The starting design is a nanobody that lies against the helices of a DUF6455 family protein from Rhodobacterales.

The target sequence is: MLTKFFERLDARAALVSQMADRVGVDFAENINRAPEVVGDYRAAVMRCTGCTEADRCATIDASVHEVPGYCRNKLLLDRLAVA

The starting nanobody sequence is: QVQLVESGGGLAKPGGSLRLSCVATGTSLRILGMGWYRQAPGKDRELVAEISSGGTINYADSVKGRFTISRDDAKNAVYLQMSDLKSEDTAVYYCNILGIDLSSPTRHIRFYWGQGTRVTVSS

Predicted structure:
Amino acid sequence: MLTKFFERLDARAALVSQMADRVGVDFAENINRAPEVVGDYRAAVMRCTGCTEADRCATIDASVHEVPGYCRNKLLLDRLAVA
Amino acid sequence: QVQLVESGGGLAKPGGSLRLSCVATGTSLRILGMGWYRQAPGKDRELVAEISSGGTINYADSVKGRFTISRDDAKNAVYLQMSDLKSEDTAVYYCNILGIDLSSPTRHIRFYWGQGTRVTVSS
């Protein structure tokens, strides 16, 4: 039970990182510059664990460089990408 | 291998105090943040408190003024001082570390979790 939950967290954290990469967002660098962003990262992963669009997200073509409208993290990632 | 060892849970009376401890061992980990989550029976896991590597602290509204998070960087440890305990604080408390494994070729942030320590506040 707990092992399955942590594996889901790891899988969804990987999707968050992949989506961030598409728009040039580096969460580690953002946290280094503004440590309060650590809370944004935690929230982003938790939003992703509740998301039902993981299959769509995982199959996005590598040439796509924008966050799709169905992504619960679009507002956060777009904000960090402009900064 | 990162291992998180939690301690300090147990039984408390309303109004009482407990101090939770969590020590990270066995790694070359760049720690970005440390925190405590809790999960009460039948509820979702919730953030209780977090402290970033830069010292920024955030608390859940339900524990502000009663709980204090702190860290000891020399020991890679995080603590939660719990005071004025209430029955609604009953939960399993999980230590969490956000970090980057420096031995890994990727730079992705990872969640590291303890196995949990039970806190029961019994009226």

Residues are numbered sequentially along each chain, without an antibody numbering scheme. All structures and mutational effects described here are computed, not determined by experiment.

The binder surrounds target R42, with E50 forming a salt bridge to it and Y37 and N96 forming hydrogen bonds. In CDR3, L98, I109 and F111 lie against target Y41. Binder L32 in CDR1 meets target A28 and I31, and S52 in CDR2 meets target P35 and V38. Framework residues R45, Y94 and W113 cover the target's N-terminal helix. This is the initial working design, and each mutant is built on and compared with the best design so far.

If S52→T, N96→L and H108→R are tested together, the mutant should come out far ahead of the starting design. The pose shifts. Binder residue 96 exchanges its hydrogen bond to target R42 for packing against F6, and binder Y37 likewise turns to target F5 and F6. The long R108 reaches target D10 to form a salt bridge, while T52 stays on target V38. Better burial of the two phenylalanines may outweigh the lost hydrogen bonds, although no single mutation can be credited. This mutant becomes the working design.

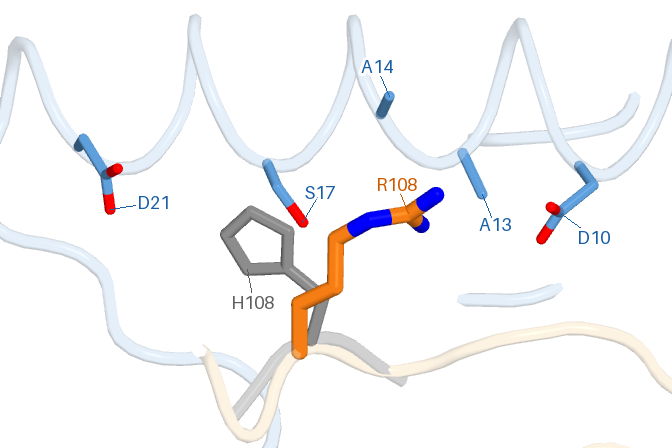
H108→R near target D10, A14 and S17, with the old side chain in gray, the new one in orange and target residues in blue. Here and below, any dashes link polar atoms that lie close in one sampled model; the discussion ignores those that don't recur across predictions.

Per the model, L96→H with R110→L probably lowers affinity for the target. The pose moves again, and the more polar H96 leaves target F6 for R42, as does binder Y37. Leucine at binder position 110 cannot keep the arginine's salt bridge to target D10. Either loss could contribute, and neither mutation is kept.

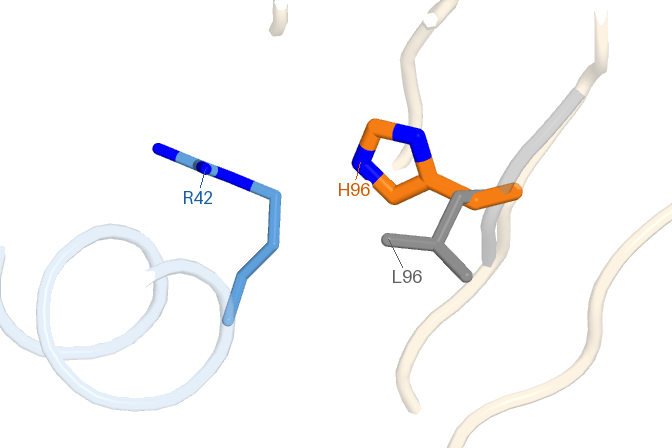
L96→H beside target R42, with the old binder laid onto the new pose.

In comparison to the working design, the binder carrying L32→Y, S53→W and F111→M shows a predicted loss of affinity. Y32 still meets target I31, and W53 adds packing on target N32 and P35. However, M111 lies toward target Y41 and R42, giving up the phenylalanine's contacts with L9, D10 and A13. In the shifted pose, binder Y37 and L96 also leave target F6, so the new contacts seem to come at the expense of the N-terminal helix.

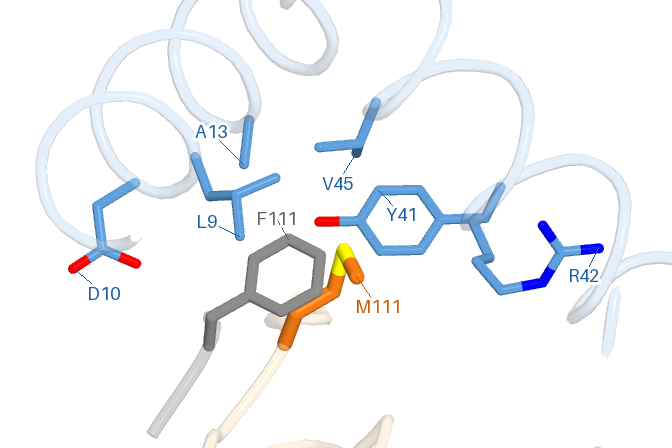
F111→M among target L9, D10, A13, Y41, R42 and V45.

A mutant combining T52→K, L96→Y and I109→H should fall far behind the working design. No reliable pose emerges, so contacts cannot explain the result. The replaced residues pack on target V38, F6 and the F27/A28/Y41 patch, respectively, and these largely nonpolar sites may accept charged or more polar groups poorly.

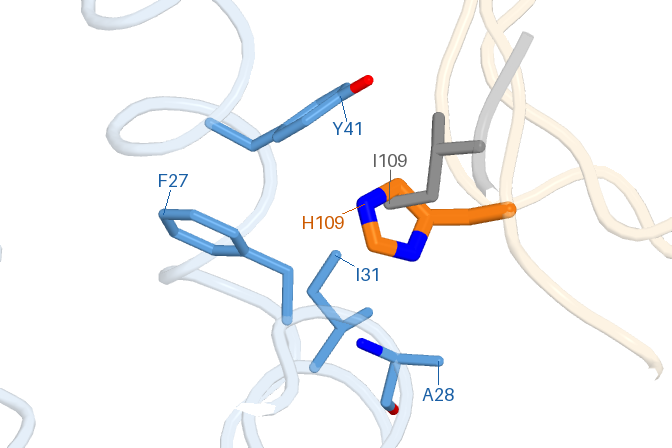
I109→H with target F27, A28, I31 and Y41.

According to the model, G33→F, I109→P and F111→Y together probably boost affinity. F33 packs on target R42 where glycine made no lasting contact, and an aromatic face is a good partner for arginine. P109 retains target F27 and Y41, hydrogen-bonds to Y41 through its backbone, and may stiffen CDR3. Y111 stays on target L9, A13 and V45, while binder R108 now pairs with target D21. All three mutations enter the working design.

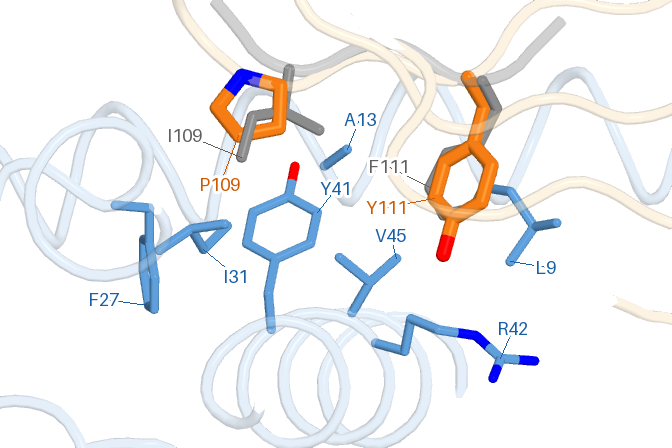
F111→Y and I109→P with target L9, A13, F27, Y41 and V45.

Relative to this new working design, the binder with R30→K, I100→A and R108→K shows a computed loss of affinity. Binder residue 30 is peripheral before and after, and K108 preserves both the packing on target S17 and the salt bridge to D21. The clearest change is that A100 no longer reaches target A28, which suggests that the isoleucine's bulk is useful.

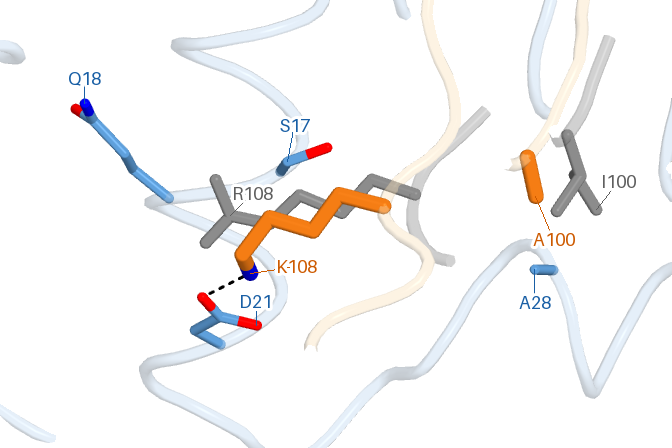
R108→K and I100→A with target S17, Q18, D21 and A28.

If L32→E, L96→F and R108→T are tested, the mutant should trail the working design. E32 keeps target I31 but loses V38, and places a charge on a hydrophobic surface. F96 still packs on target F6. T108 touches target S17 but, being short and neutral, cannot replace the salt bridge to D21. The framework also loses contacts with target L2 and T3, so several causes are possible.

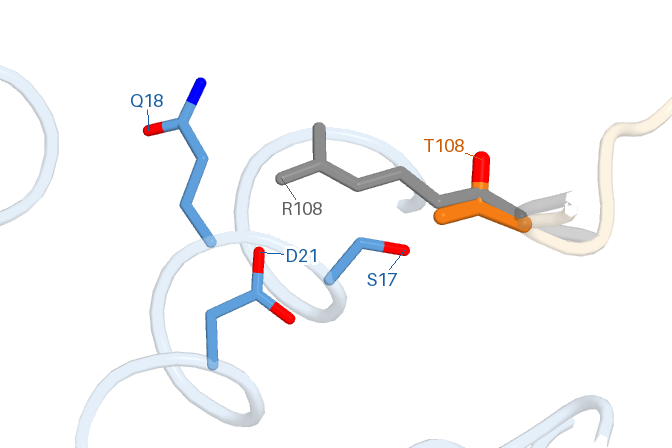
R108→T beside target S17, Q18 and D21.

The model indicates that L32→Y, L96→Y and I100→R probably reduce affinity. The tyrosines keep the leucines' partners, target I31 and V38 for Y32 and target F6 for Y96, but R100 only grazes target A28. Binder R108 switches from target D21 to D10, and binder R107 pairs with target D26. The added electrostatic pairing apparently fails to compensate for a poorer nonpolar fit.

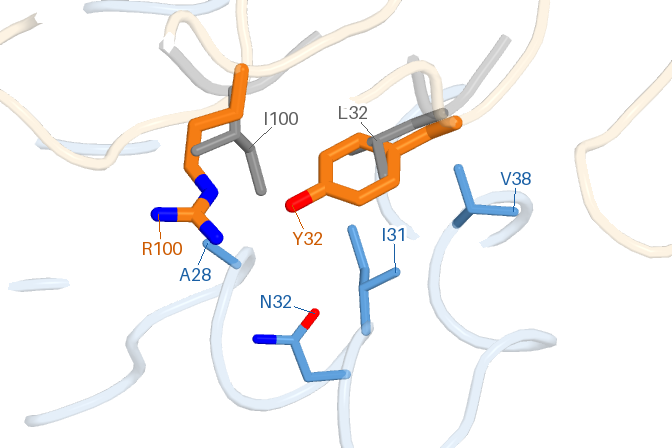
L32→Y and I100→R with target A28, I31, N32 and V38.

Compared with the working design, the binder carrying L98→I and R108→H shows a predicted gain in affinity. The β-branched I98 packs on target R42 as well as Y41. H108, a return to the starting residue, stays on target S17 and replaces the salt bridge to D21 with a hydrogen bond, so a full charge seems unnecessary here. Binder Y111 also gains packing and a backbone hydrogen bond with target D10. Both mutations are carried forward.

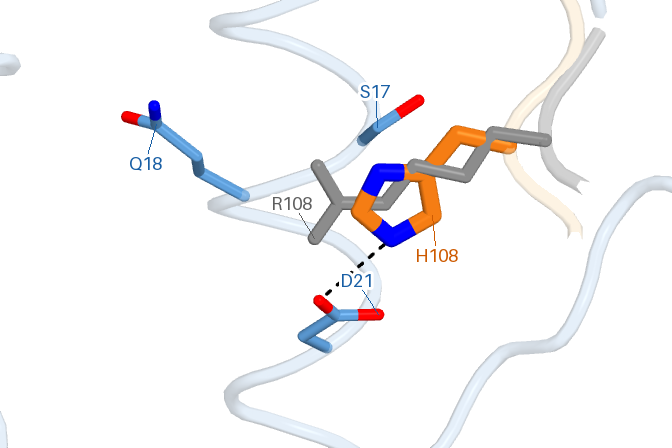
R108→H beside target S17, Q18 and D21.

Tested together, L96→V, I98→L and I100→F should leave the binder far behind the working design. Each new side chain keeps its predecessor's target partners: F6 for V96, Y41 and R42 for L98, and A28 for F100. Binder T52 loses target V38 and binder Y111 loses target Y41, but these changes hardly account for so large an effect. Side-chain shape may matter even where hydrophobic character is conserved.

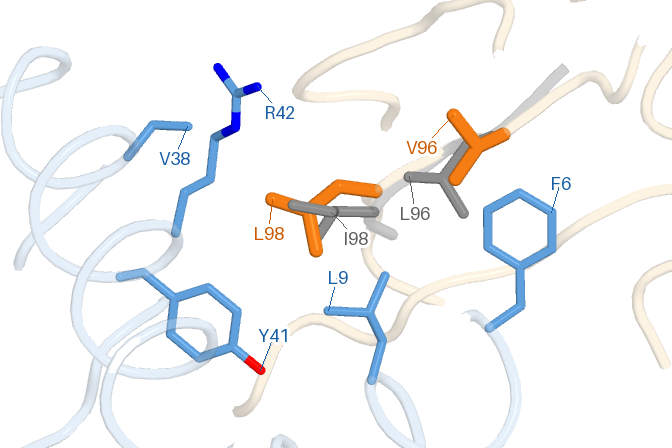
I98→L and L96→V with target F6, L9, V38, Y41 and R42.

Per the model, L96→N with P109→I probably lowers affinity sharply. Both mutations restore starting residues, yet the mutant has no dependable pose and its contacts cannot be read. Removing the leucine from target F6 and the proline from target Y41 may undo a fit on which the other substitutions now rely.

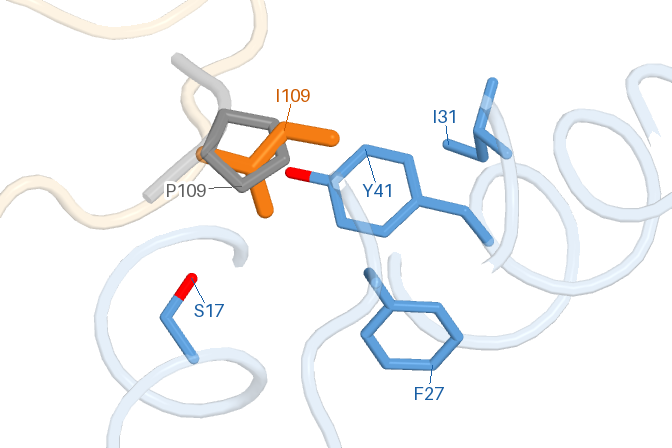
P109→I with target S17, F27, I31 and Y41.

In comparison to the working design, the binder with L32→D, R107→K and P109→L shows essentially no change in predicted affinity. D32 still touches target I31, and residue 107 remains marginal. L109 keeps the backbone hydrogen bond to target Y41 and adds packing on F27, while binder R30 gains a hydrogen bond to the backbone of target A28. Proline is thus not indispensable, and position 32 can accept a charge in this combination, although gains and losses may cancel. The working design is retained.

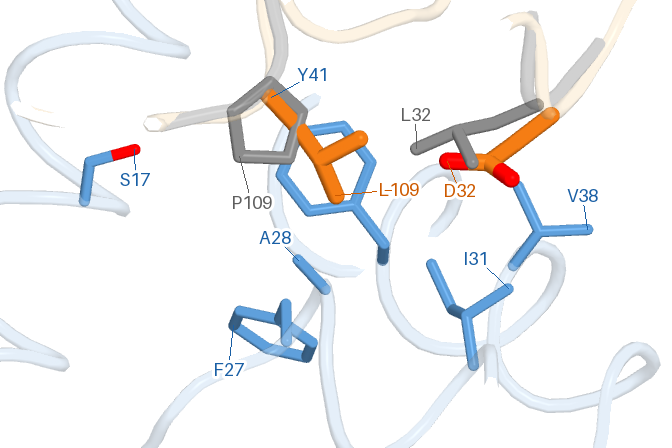
P109→L and L32→D with target F27, A28, I31, V38 and Y41.

If F33→S, P109→I and Y111→F are tested, the mutant should come out far behind. The small S33 touches target V38 instead of covering R42, and binder I98 loses R42 too. I109 packs on target F27, A28 and Y41, and F111 keeps most of the tyrosine's contacts. Uncovering R42 is a plausible cause, though the framework also loses its hydrogen bond from Q39 to the backbone of target L2.

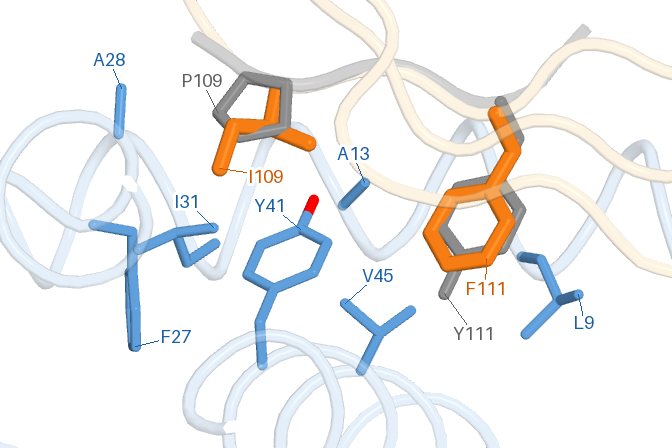
Y111→F and P109→I with target L9, A13, F27, A28, Y41 and V45.

The model suggests that T52→S, G54→L and R110→Y weaken binding greatly. Without threonine's methyl group, S52 lets go of target V38. L54 adds packing on target P35 and E36, but replacing glycine may strain the CDR2 turn. Y110 forfeits the salt bridge to target D10, and the adjacent Y111 loses its hold on D10 as well.

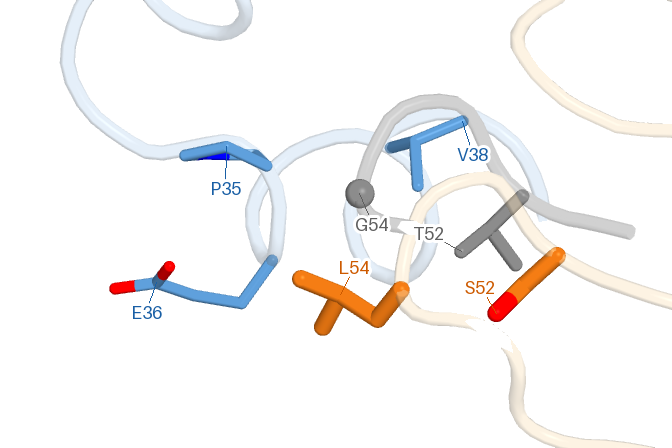
G54→L and T52→S with target P35, E36 and V38.

Against the working design, the binder carrying L96→F, P109→L and R110→Q shows a modelled loss of affinity. F96 remains on target F6 and L109 spreads over target F27, A28 and Y41, but neutral Q110 gives up the D10 salt bridge. Framework contacts with target L2 and T3 also diminish, as they do in the earlier F96 mutant, hinting that the ring is awkwardly large for this site.

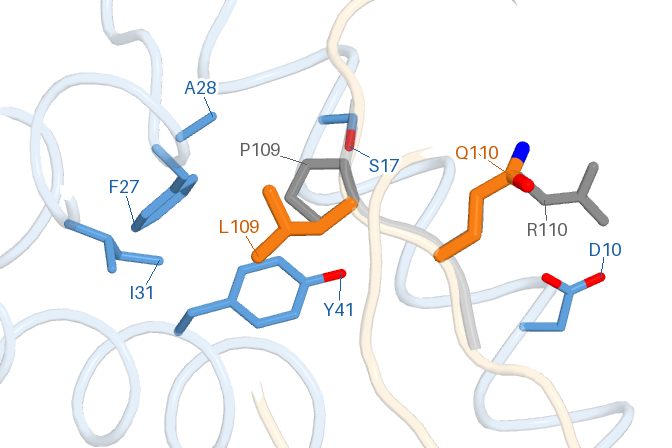
P109→L and R110→Q with target D10, F27, A28 and Y41.

A mutant with F33→W, L96→I and R110→T should come out about level with the working design. W33 covers target R42 and extends to V38, and I96 maintains packing on target F6. T110 loses the salt bridge to target D10, so that pair is not essential, though the larger ring at 33 may be offsetting its loss. These mutations are not adopted.

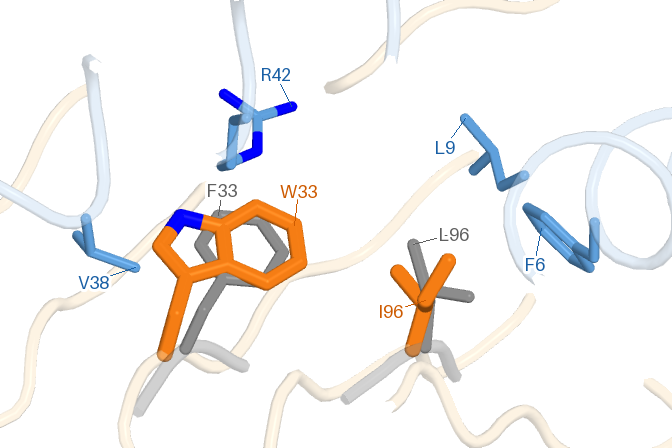
F33→W and L96→I with target F6, L9, V38 and R42.

Per the model, S53→A with L96→R probably decreases affinity. Alanine removes only glancing contacts with target I31, P35 and V38. R96 packs on target F6 and L9 but brings its positive charge close to target R42, making repulsion the likelier explanation.

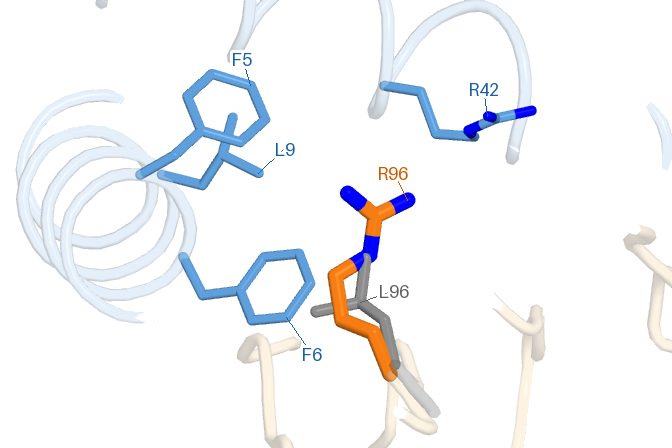
L96→R among target F5, F6, L9 and R42.

In comparison to the working design, the binder with S53→W, R110→N and Y111→H shows a large predicted loss of affinity. Its placement is too uncertain for contacts to be assigned. The mutations add bulk to CDR2, remove a charged partner of target D10, and put a smaller, more polar ring in place of the tyrosine that spans target L9, A13, Y41 and V45. Their separate effects are unresolved.

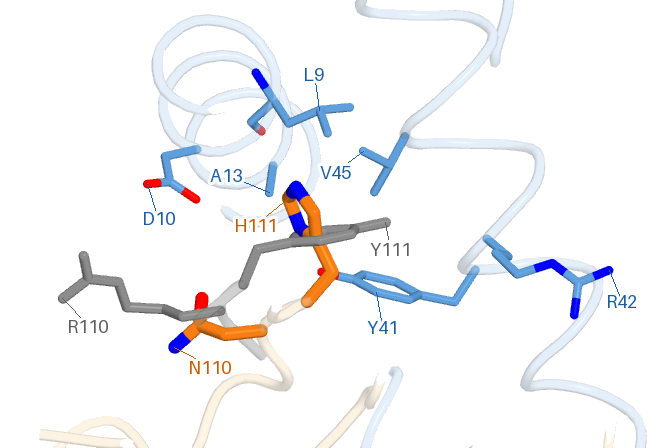
Y111→H and R110→N with target L9, D10, A13, Y41, R42 and V45.

The best design overall carries G33→F, S52→T, N96→L, L98→I, I109→P and F111→Y, with position 108 back at histidine. It has a confidently modelled interface and is predicted to bind far better than the starting design.

Its sequence is: QVQLVESGGGLAKPGGSLRLSCVATGTSLRILFMGWYRQAPGKDRELVAEITSGGTINYADSVKGRFTISRDDAKNAVYLQMSDLKSEDTAVYYCLIIGIDLSSPTRHPRYYWGQGTRVTVSS

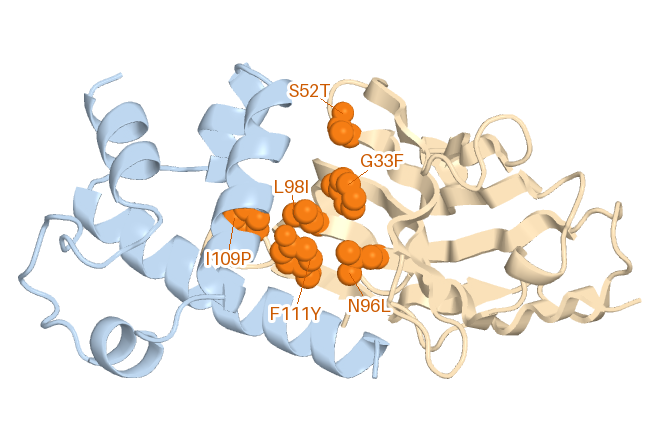
The final complex, with the target in pale blue, the binder in pale orange and side chains that differ from the start as orange spheres.

For this target, the predictions favor a binder that covers the N-terminal helix and the Y41/R42 surface at once. Target L2, F5 and F6 take framework residues Y37, R45, Y94 and W113, together with a medium-sized aliphatic side chain at binder position 96, either leucine or isoleucine. Target R42 is best served by the E50 salt bridge, an aromatic ring at 33 and isoleucine at 98. Binder Y111 spans target L9, A13, Y41 and V45, while proline, or possibly leucine, at 109 holds Y41 through packing and a backbone hydrogen bond.

Around this core, the predictions favor binder T52 on target V38, I100 on target A28, H108 on target D21 and, less strictly, R110 on target D10. They weigh against polar, charged, aromatic or undersized residues at 96, a small residue at 33, methionine or histidine at 111, and added bulk at 53 or 54. Because every mutant combines several mutations, these preferences are inferences from combinations.